Mutations at the interface of a minibinder and a flavodoxin-like protein

The target is a bacterial protein containing a flavodoxin-like domain. Its binding site spans several helices and loops that mix charged side chains with histidines and hydrophobic patches.

Target sequence: MPGKEIHMRILVTYYSTGGNTKKVADAIYEALEKEDRDIKPVTEVDNTEDYSLIFLGFPIHGHSVPVAVHNFIKNIKPGVSLALFATHSSHKDSRLSREAVEHALSLSNASEVLGSFTCRGGADPEVLDRLKEKPEHREWASSAYSALSHPDESDLEDAKEFARDMLSKARKFEKHFL

Starting binder, 77 residues: SEIDRQMDIVLDLQFAAVDKYEKIIEEVYRKHGTDPENTEGFDIRNPELLAARDGFDIVMRYLQDRLQELLAAKRAQ

Predicted complex (target, then binder):
Amino acid sequence: MPGKEIHMRILVTYYSTGGNTKKVADAIYEALEKEDRDIKPVTEVDNTEDYSLIFLGFPIHGHSVPVAVHNFIKNIKPGVSLALFATHSSHKDSRLSREAVEHALSLSNASEVLGSFTCRGGADPEVLDRLKEKPEHREWASSAYSALSHPDESDLEDAKEFARDMLSKARKFEKHFL
Amino acid sequence: SEIDRQMDIVLDLQFAAVDKYEKIIEEVYRKHGTDPENTEGFDIRNPELLAARDGFDIVMRYLQDRLQELLAAKRAQ
């Protein structure tokens, strides 16, 4: 029967300490509801051999990928398409996001990194309260307070659009190698 | 409180680590003739860049773990 999509098994996996990255992962998972998909924390993934497309999410720590996901990235087998998503609290997101994505790429053995998505996510309010008390951190803290409402509905809709775009790219990539 | 004081120290150290890391990678880019504000095309597996990232990740993981311990202790009061 013509017109059938290539069957893909999709993993949405994440490292999340404050829940922000998990919210984005949930939105991505929801957008893929018609697909053969799993969602689980990186620590619960036994292997990547069954997946054609992996969405990997993490919070950006400074300019880099958290150590907690390094081994996962390094152990992704060749032949898997990778899509990255990340959360951060800073308004200075373009350089932070670029460097974190480049770091993930340098660790990855995936056949193709299809793209990346970033959005803001609130830091722990108790941390922000401490930072706001110090003049040298007040500007950063004030900016990060504006991120407390994030990820918001607009961010989550953007994540869903990202998920659909990555699926489309993955299907085109898979056809070229079958 | 003592927990708050220790949190302040950890947070100051995180900002210092980020600042130091930014200066190190900017110097790596400039050493190789690359503008730190426009690094497209730079070898993302450059050994000096990877070494700087590894060192930063070790320090930041320690500081992040310590911060989470302090937050947990504060919530338990």

The binder meets the site with two helices and their connecting loop. Helix 1 reaches target H63, R95 and the region from V127 to W140. The loop lies along target R98 to S106, and helix 2 passes target H61 and V67 on its way to D124 and E126. All structures and changes in binding described here are computed predictions, not measurements. Each design is made from, and compared with, the best one so far, called the baseline.

1. If the binder is mutated by V18I, it is predicted to bind the target less strongly. Binder V18, in helix 1, only grazes target G62 and H63. The variant cannot be placed reliably on the target, so there are no new contacts to interpret, although the added methyl group may crowd this target loop. The starting design remains the baseline.

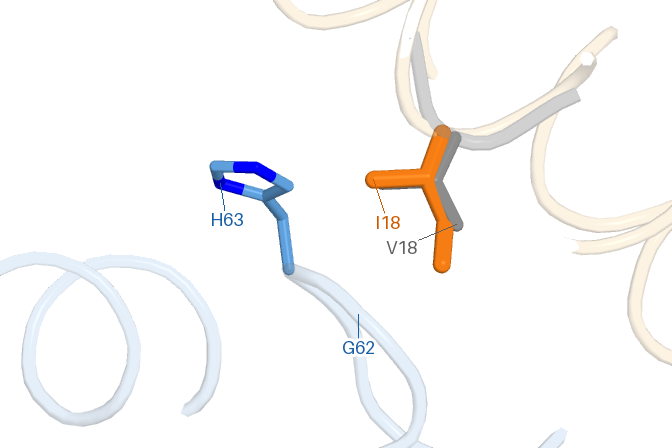
V18I beside target G62 and H63, with the old side chain in gray, the new one in orange and target residues in blue. In every panel, a dashed line is a polar contact in that particular model; a bond that most other predictions lack is treated as absent in the text.

2. With V18H and T39Q together, the variant's predicted engagement with the target fades. In the baseline, T39 of the binder loop hydrogen-bonds to target R98. Again no dependable model of the complex emerges. Both replacements are larger than the originals and could disturb the fit, but their effects cannot be separated. Neither is kept.

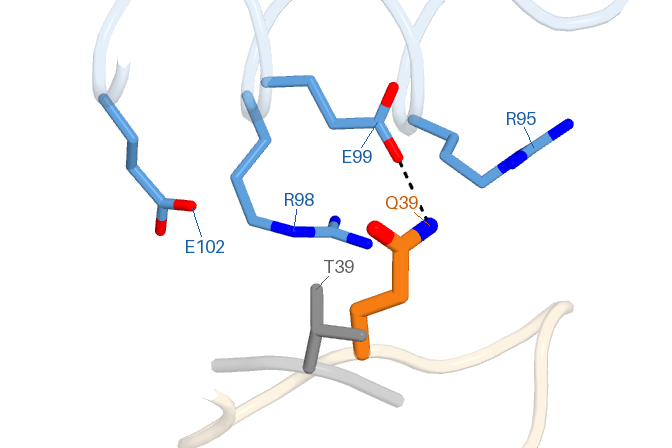
T39Q with target R95, R98, E99 and E102.

3. As far as predicted binding goes, the pair E26D and D57A is highly beneficial. In helix 1, D26 keeps the salt bridge that E26 makes with target R95. In helix 2, D57 hydrogen-bonds to target S64 and lies against V67 and H70, whereas A57 only brushes that surface. Elsewhere, binder R53 gains a salt bridge with target E102, binder D54 a hydrogen bond to target H103, and binder M60 contact with target H61, while binder R45 loses its bond to the backbone of target S106. Removing a carboxylate from beside a valine may let the helix seat better, though neither mutation is tested alone. Both enter the baseline.

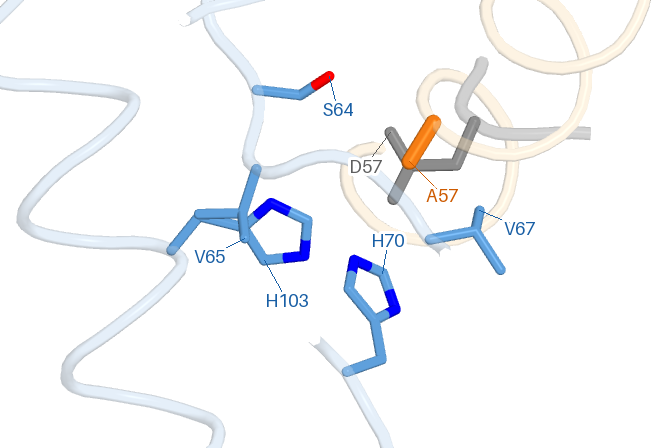
D57A among target S64, V65, V67, H70 and H103.

4. The binder is changed by P36D and M60Y, and what follows for predicted binding is no net effect. Loop residue P36 scarcely reaches target R98, whereas D36 bonds to it through its own backbone and forms a salt bridge with target R95. In helix 2, Y60 rests on target H61 as methionine does, and binder Y29 gains a hydrogen bond to target E99. The new polar contacts may only repay the cost of shedding water, or the mutations may offset each other. Neither is carried forward.

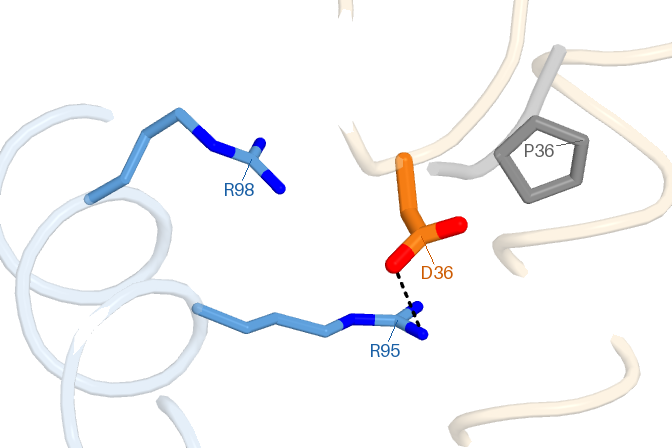
P36D with target R95 and R98.

5. If the binder carries D54E, it is expected to bind about as strongly. This helix 2 residue gives up its hydrogen bond to target H103, and the longer glutamate only skims target H70 and K74. New links from binder D4 to target R130 and from binder R45 to the backbone of target S108 may compensate, or the lost bond may be worth little. D54 stays.

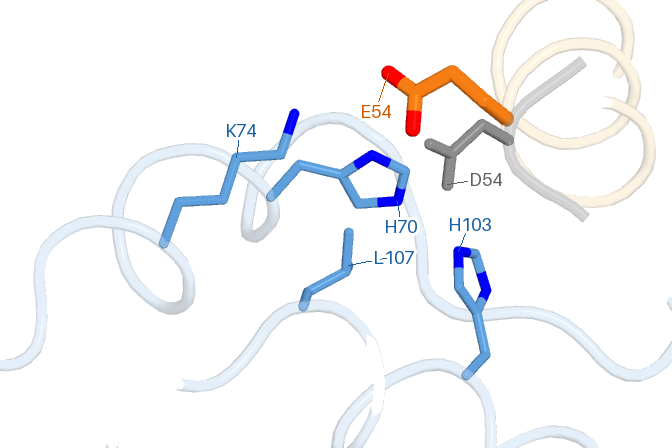
D54E with target H70, K74, H103 and L107.

6. The K74H variant's modelled engagement remains steady. Near the end of helix 2, binder K74 hardly meets target E126, while histidine hydrogen-bonds to it. Binder D4, M7 and R45 gain contacts, but binder L11 and L67 come off target V127, and binder M60 off target H61. The gains and losses appear to balance, and the baseline stands.

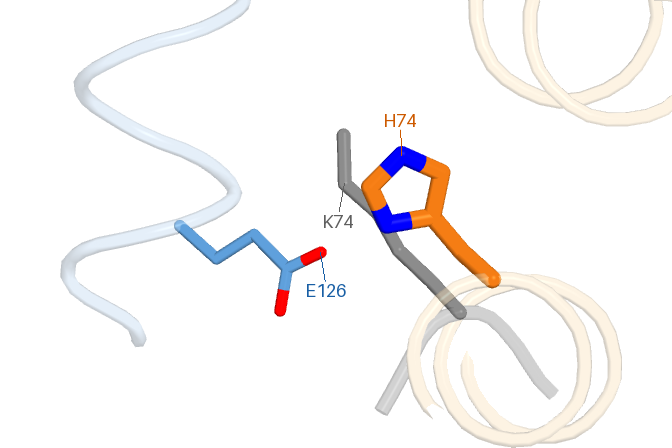
K74H beside target E126.

7. For binding to the target, I44N is predicted to be detrimental. Binder I44, in the loop, nestles against target E102, L105 and S106. Asparagine hydrogen-bonds to the side chain and backbone of target E102 but leaves L105. Binder R45 loses its hold on target L105 and S106, and binder R53 trades its salt bridge with target E102 for a hydrogen bond to S106. Nonpolar coverage of this target helix seems worth more than the added hydrogen bonds, so I44 is retained.

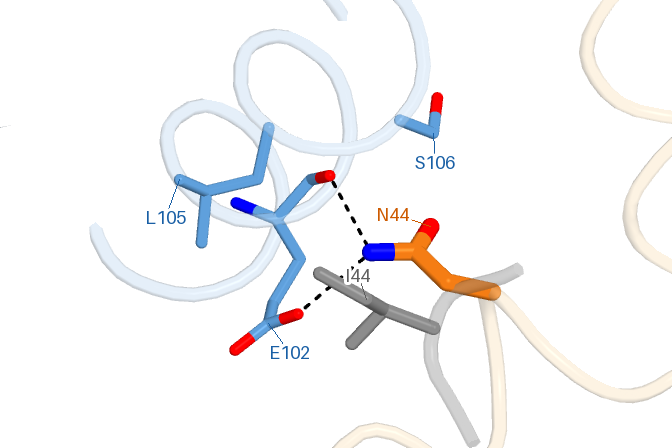
I44N against target E102, L105 and S106.

8. The binder is changed by Y21A, and a large enhancement of predicted binding follows. Tyrosine and alanine at this helix 1 position both lie against target H63. With alanine, the backbones of binder V18 and E22 hydrogen-bond to that histidine, and the E22 side chain switches from it to a salt bridge with target R95. The bulky ring probably holds helix 1 away from the target loop, while a methyl group permits a closer approach. Y21A joins the baseline.

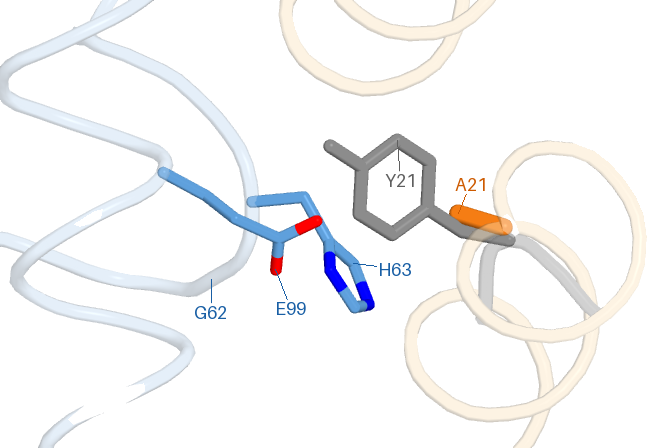
Y21A with target G62, H63 and E99.

9. If A57I is introduced, the binder is predicted to bind far less strongly. Binder A57 makes only glancing contact with target S64, V65, V67 and H70. Isoleucine presses on all of them, and binder F56 also meets target S64. The likely reading is that a branched side chain is too large for this space under helix 2, which also fits the earlier result with aspartate. Alanine is kept.

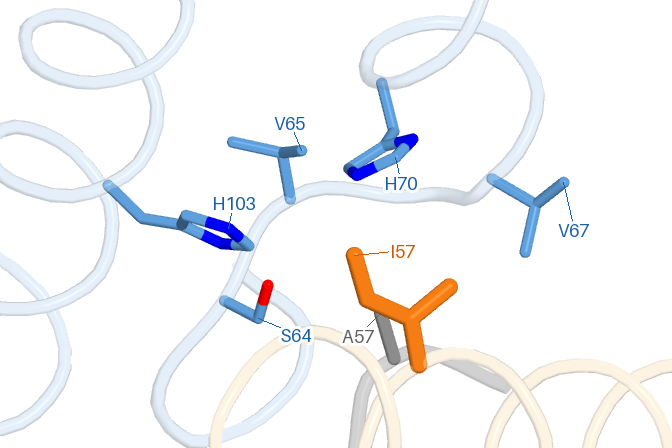
A57I among target S64, V65, V67, H70 and H103.

10. The R61I variant's predicted engagement fades sharply. Binder R61, in helix 2, leans on target V67, and isoleucine keeps that contact while adding target Y15. The backbone of binder E22 loses its bond to target H63 and binder F56 leaves target H61, although a repulsive pairing of binder R53 with target R98 also disappears. These shifts do not readily explain so large a loss. Flexible, charged arginine may simply suit the position better, and it stays.

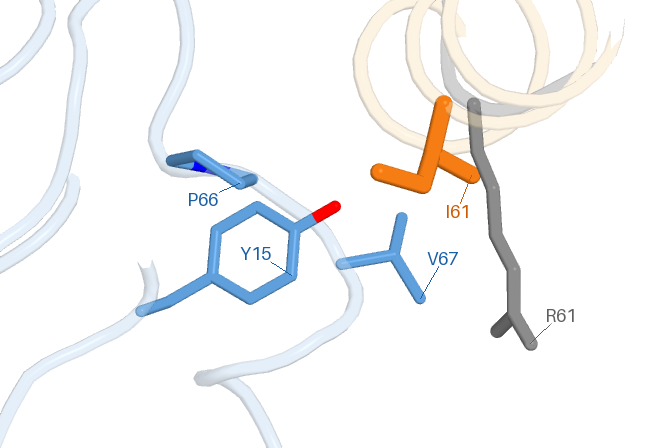
R61I with target Y15, P66 and V67.

11. As far as computed binding goes, I58V is neutral. Either side chain at this helix 2 position lies at the fringe of target V67. The deleted methyl group evidently adds little to the interface, and the baseline is unchanged.

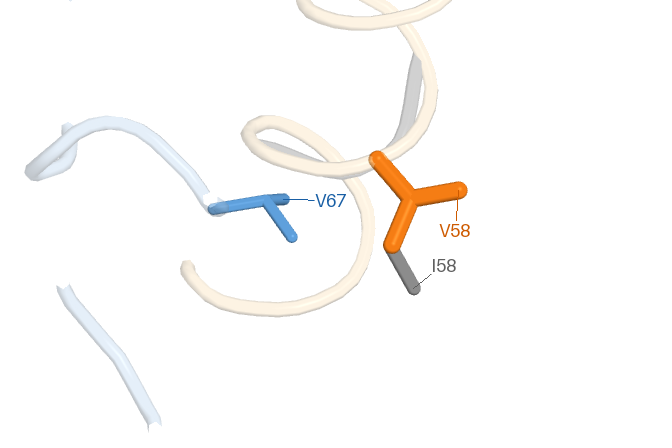
I58V beside target V67.

12. The binder is changed by F15M, with no net effect on predicted binding. In helix 1, F15 sits against target L131, H137 and W140. Methionine lets go of the leucine but still covers the histidine and tryptophan rings, suggesting that a sizeable nonpolar side chain serves here without being aromatic. The baseline keeps F15.

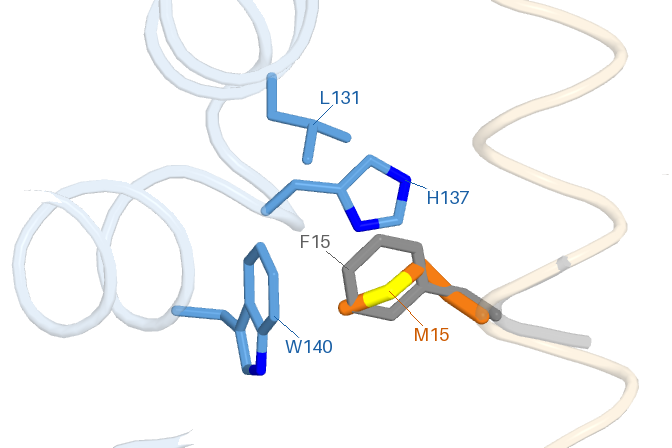
F15M with target L131, H137 and W140.

13. If the binder takes both D8Y and F56S, it is expected to bind about as strongly. In helix 1, the salt bridge from D8 to target R130 gives way to tyrosine contacts with target K134, E136 and H137, including a hydrogen bond to E136. In helix 2, F56 covers target H61, G62 and H63, whereas serine only grazes target H63 and S64. Binder M7 gains contacts, while binder D12, A21 and E22 lose some. Either the phenyl ring is dispensable or the tyrosine makes up for it. Neither mutation is adopted.

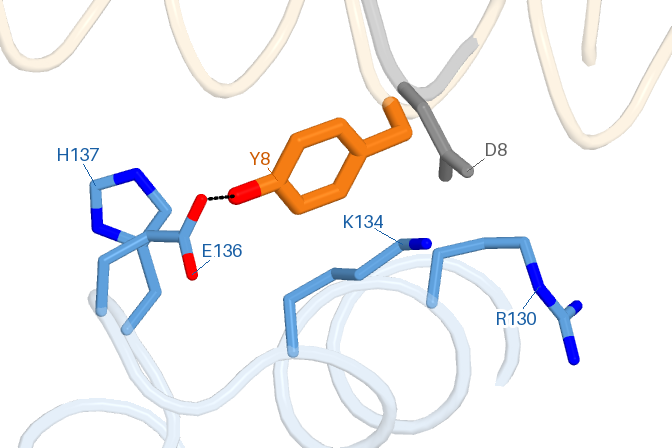
D8Y with target R130, K134, E136 and H137.

14. The Q64L variant's engagement is predicted to hold steady. Glutamine and leucine at this helix 2 position both rest on target H61, so the contact probably does not depend on the amide. The backbone bond from binder E22 to target H63 is lost at no apparent cost. Binder Q64 remains.

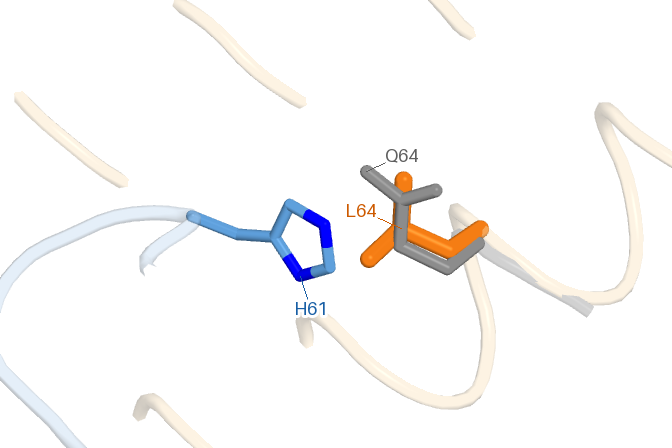
Q64L beside target H61.

15. Where modelled binding is concerned, R75K is neutral. At the end of helix 2, R75 forms salt bridges with target D124 and E126. Lysine keeps the first, and neighbouring binder K74 takes over the second. Both acids still have a positive partner, which plausibly explains the result. The baseline keeps R75.

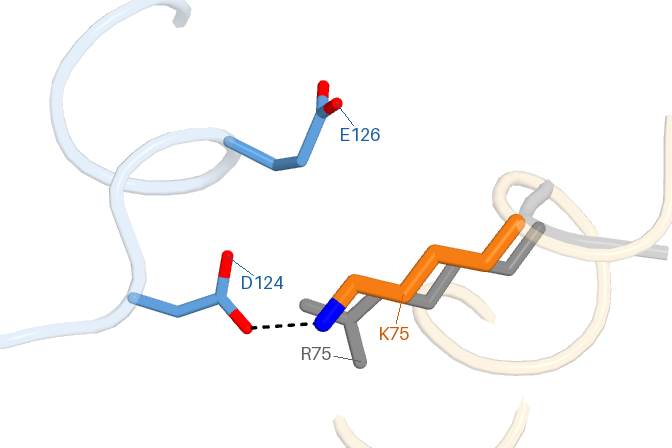
R75K with target D124 and E126.

16. The binder is changed by F56E, and what follows for predicted binding is enhancement. In place of a phenyl ring spread over target H61, G62 and H63, glutamate stays against the latter two and hydrogen-bonds to the backbones and side chains of target H63 and S64. Helix 1 adjusts: binder A21 and the backbones of V18 and E22 release target H63, and the side chain of binder E22 bonds to it instead. Binder Y29 also gains a bond to target E99. A carboxylate probably satisfies polar groups in this loop that phenylalanine cannot and that serine is too short to engage well. F56E is carried forward.

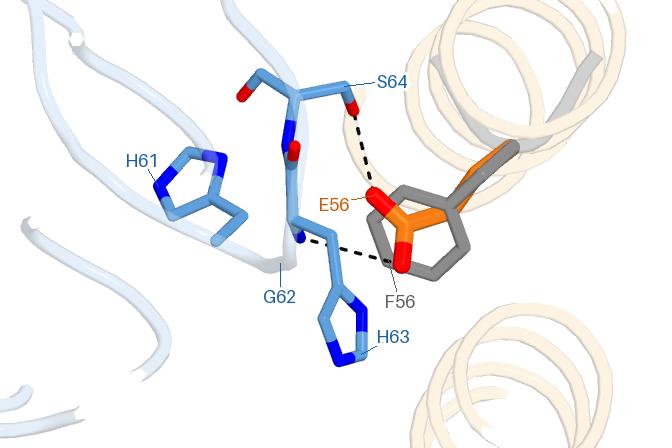
F56E with target H61, G62, H63 and S64.

The best design overall is design 16, which combines Y21A, E26D, F56E and D57A. Its interface is modelled with confidence, and it is predicted to bind far better than the starting binder.

Final sequence: SEIDRQMDIVLDLQFAAVDKAEKIIDEVYRKHGTDPENTEGFDIRNPELLAARDGEAIVMRYLQDRLQELLAAKRAQ

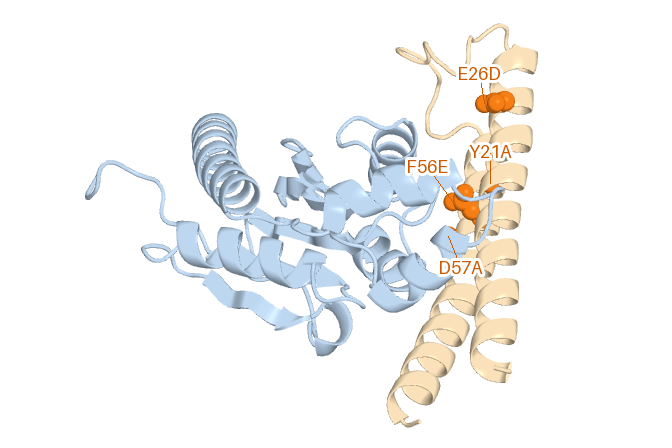
The whole final complex, with the target in pale blue, the binder in pale orange and the side chains that differ from the start as orange spheres.

Against this target, the predictions favor above all a close fit around the target's H61 to H70 segment. On the binder, that means alanine at 21 and 57, glutamate at 56 to bond with the target loop, and retention of V18 and R61. They also favor nonpolar binder I44 against target L105. The modelled interface is completed by hydrophobic binder L11, F15, L67 and L71 over target V127, L131 and W140, by acidic side chains facing target R95, R130 and K134, and by basic ones facing target E99, E102, D124 and E126. Binder positions 15, 54, 58, 64, 74 and 75 tolerate the replacements tried.

The predictions disfavor extra bulk at binder positions 18, 21 and 57, isoleucine at 61 and polar asparagine at 44. Added contacts alone are a poor guide here: near the target's histidine-bearing loop, a small side chain that leaves room can be predicted to bind much better than a larger one that touches more.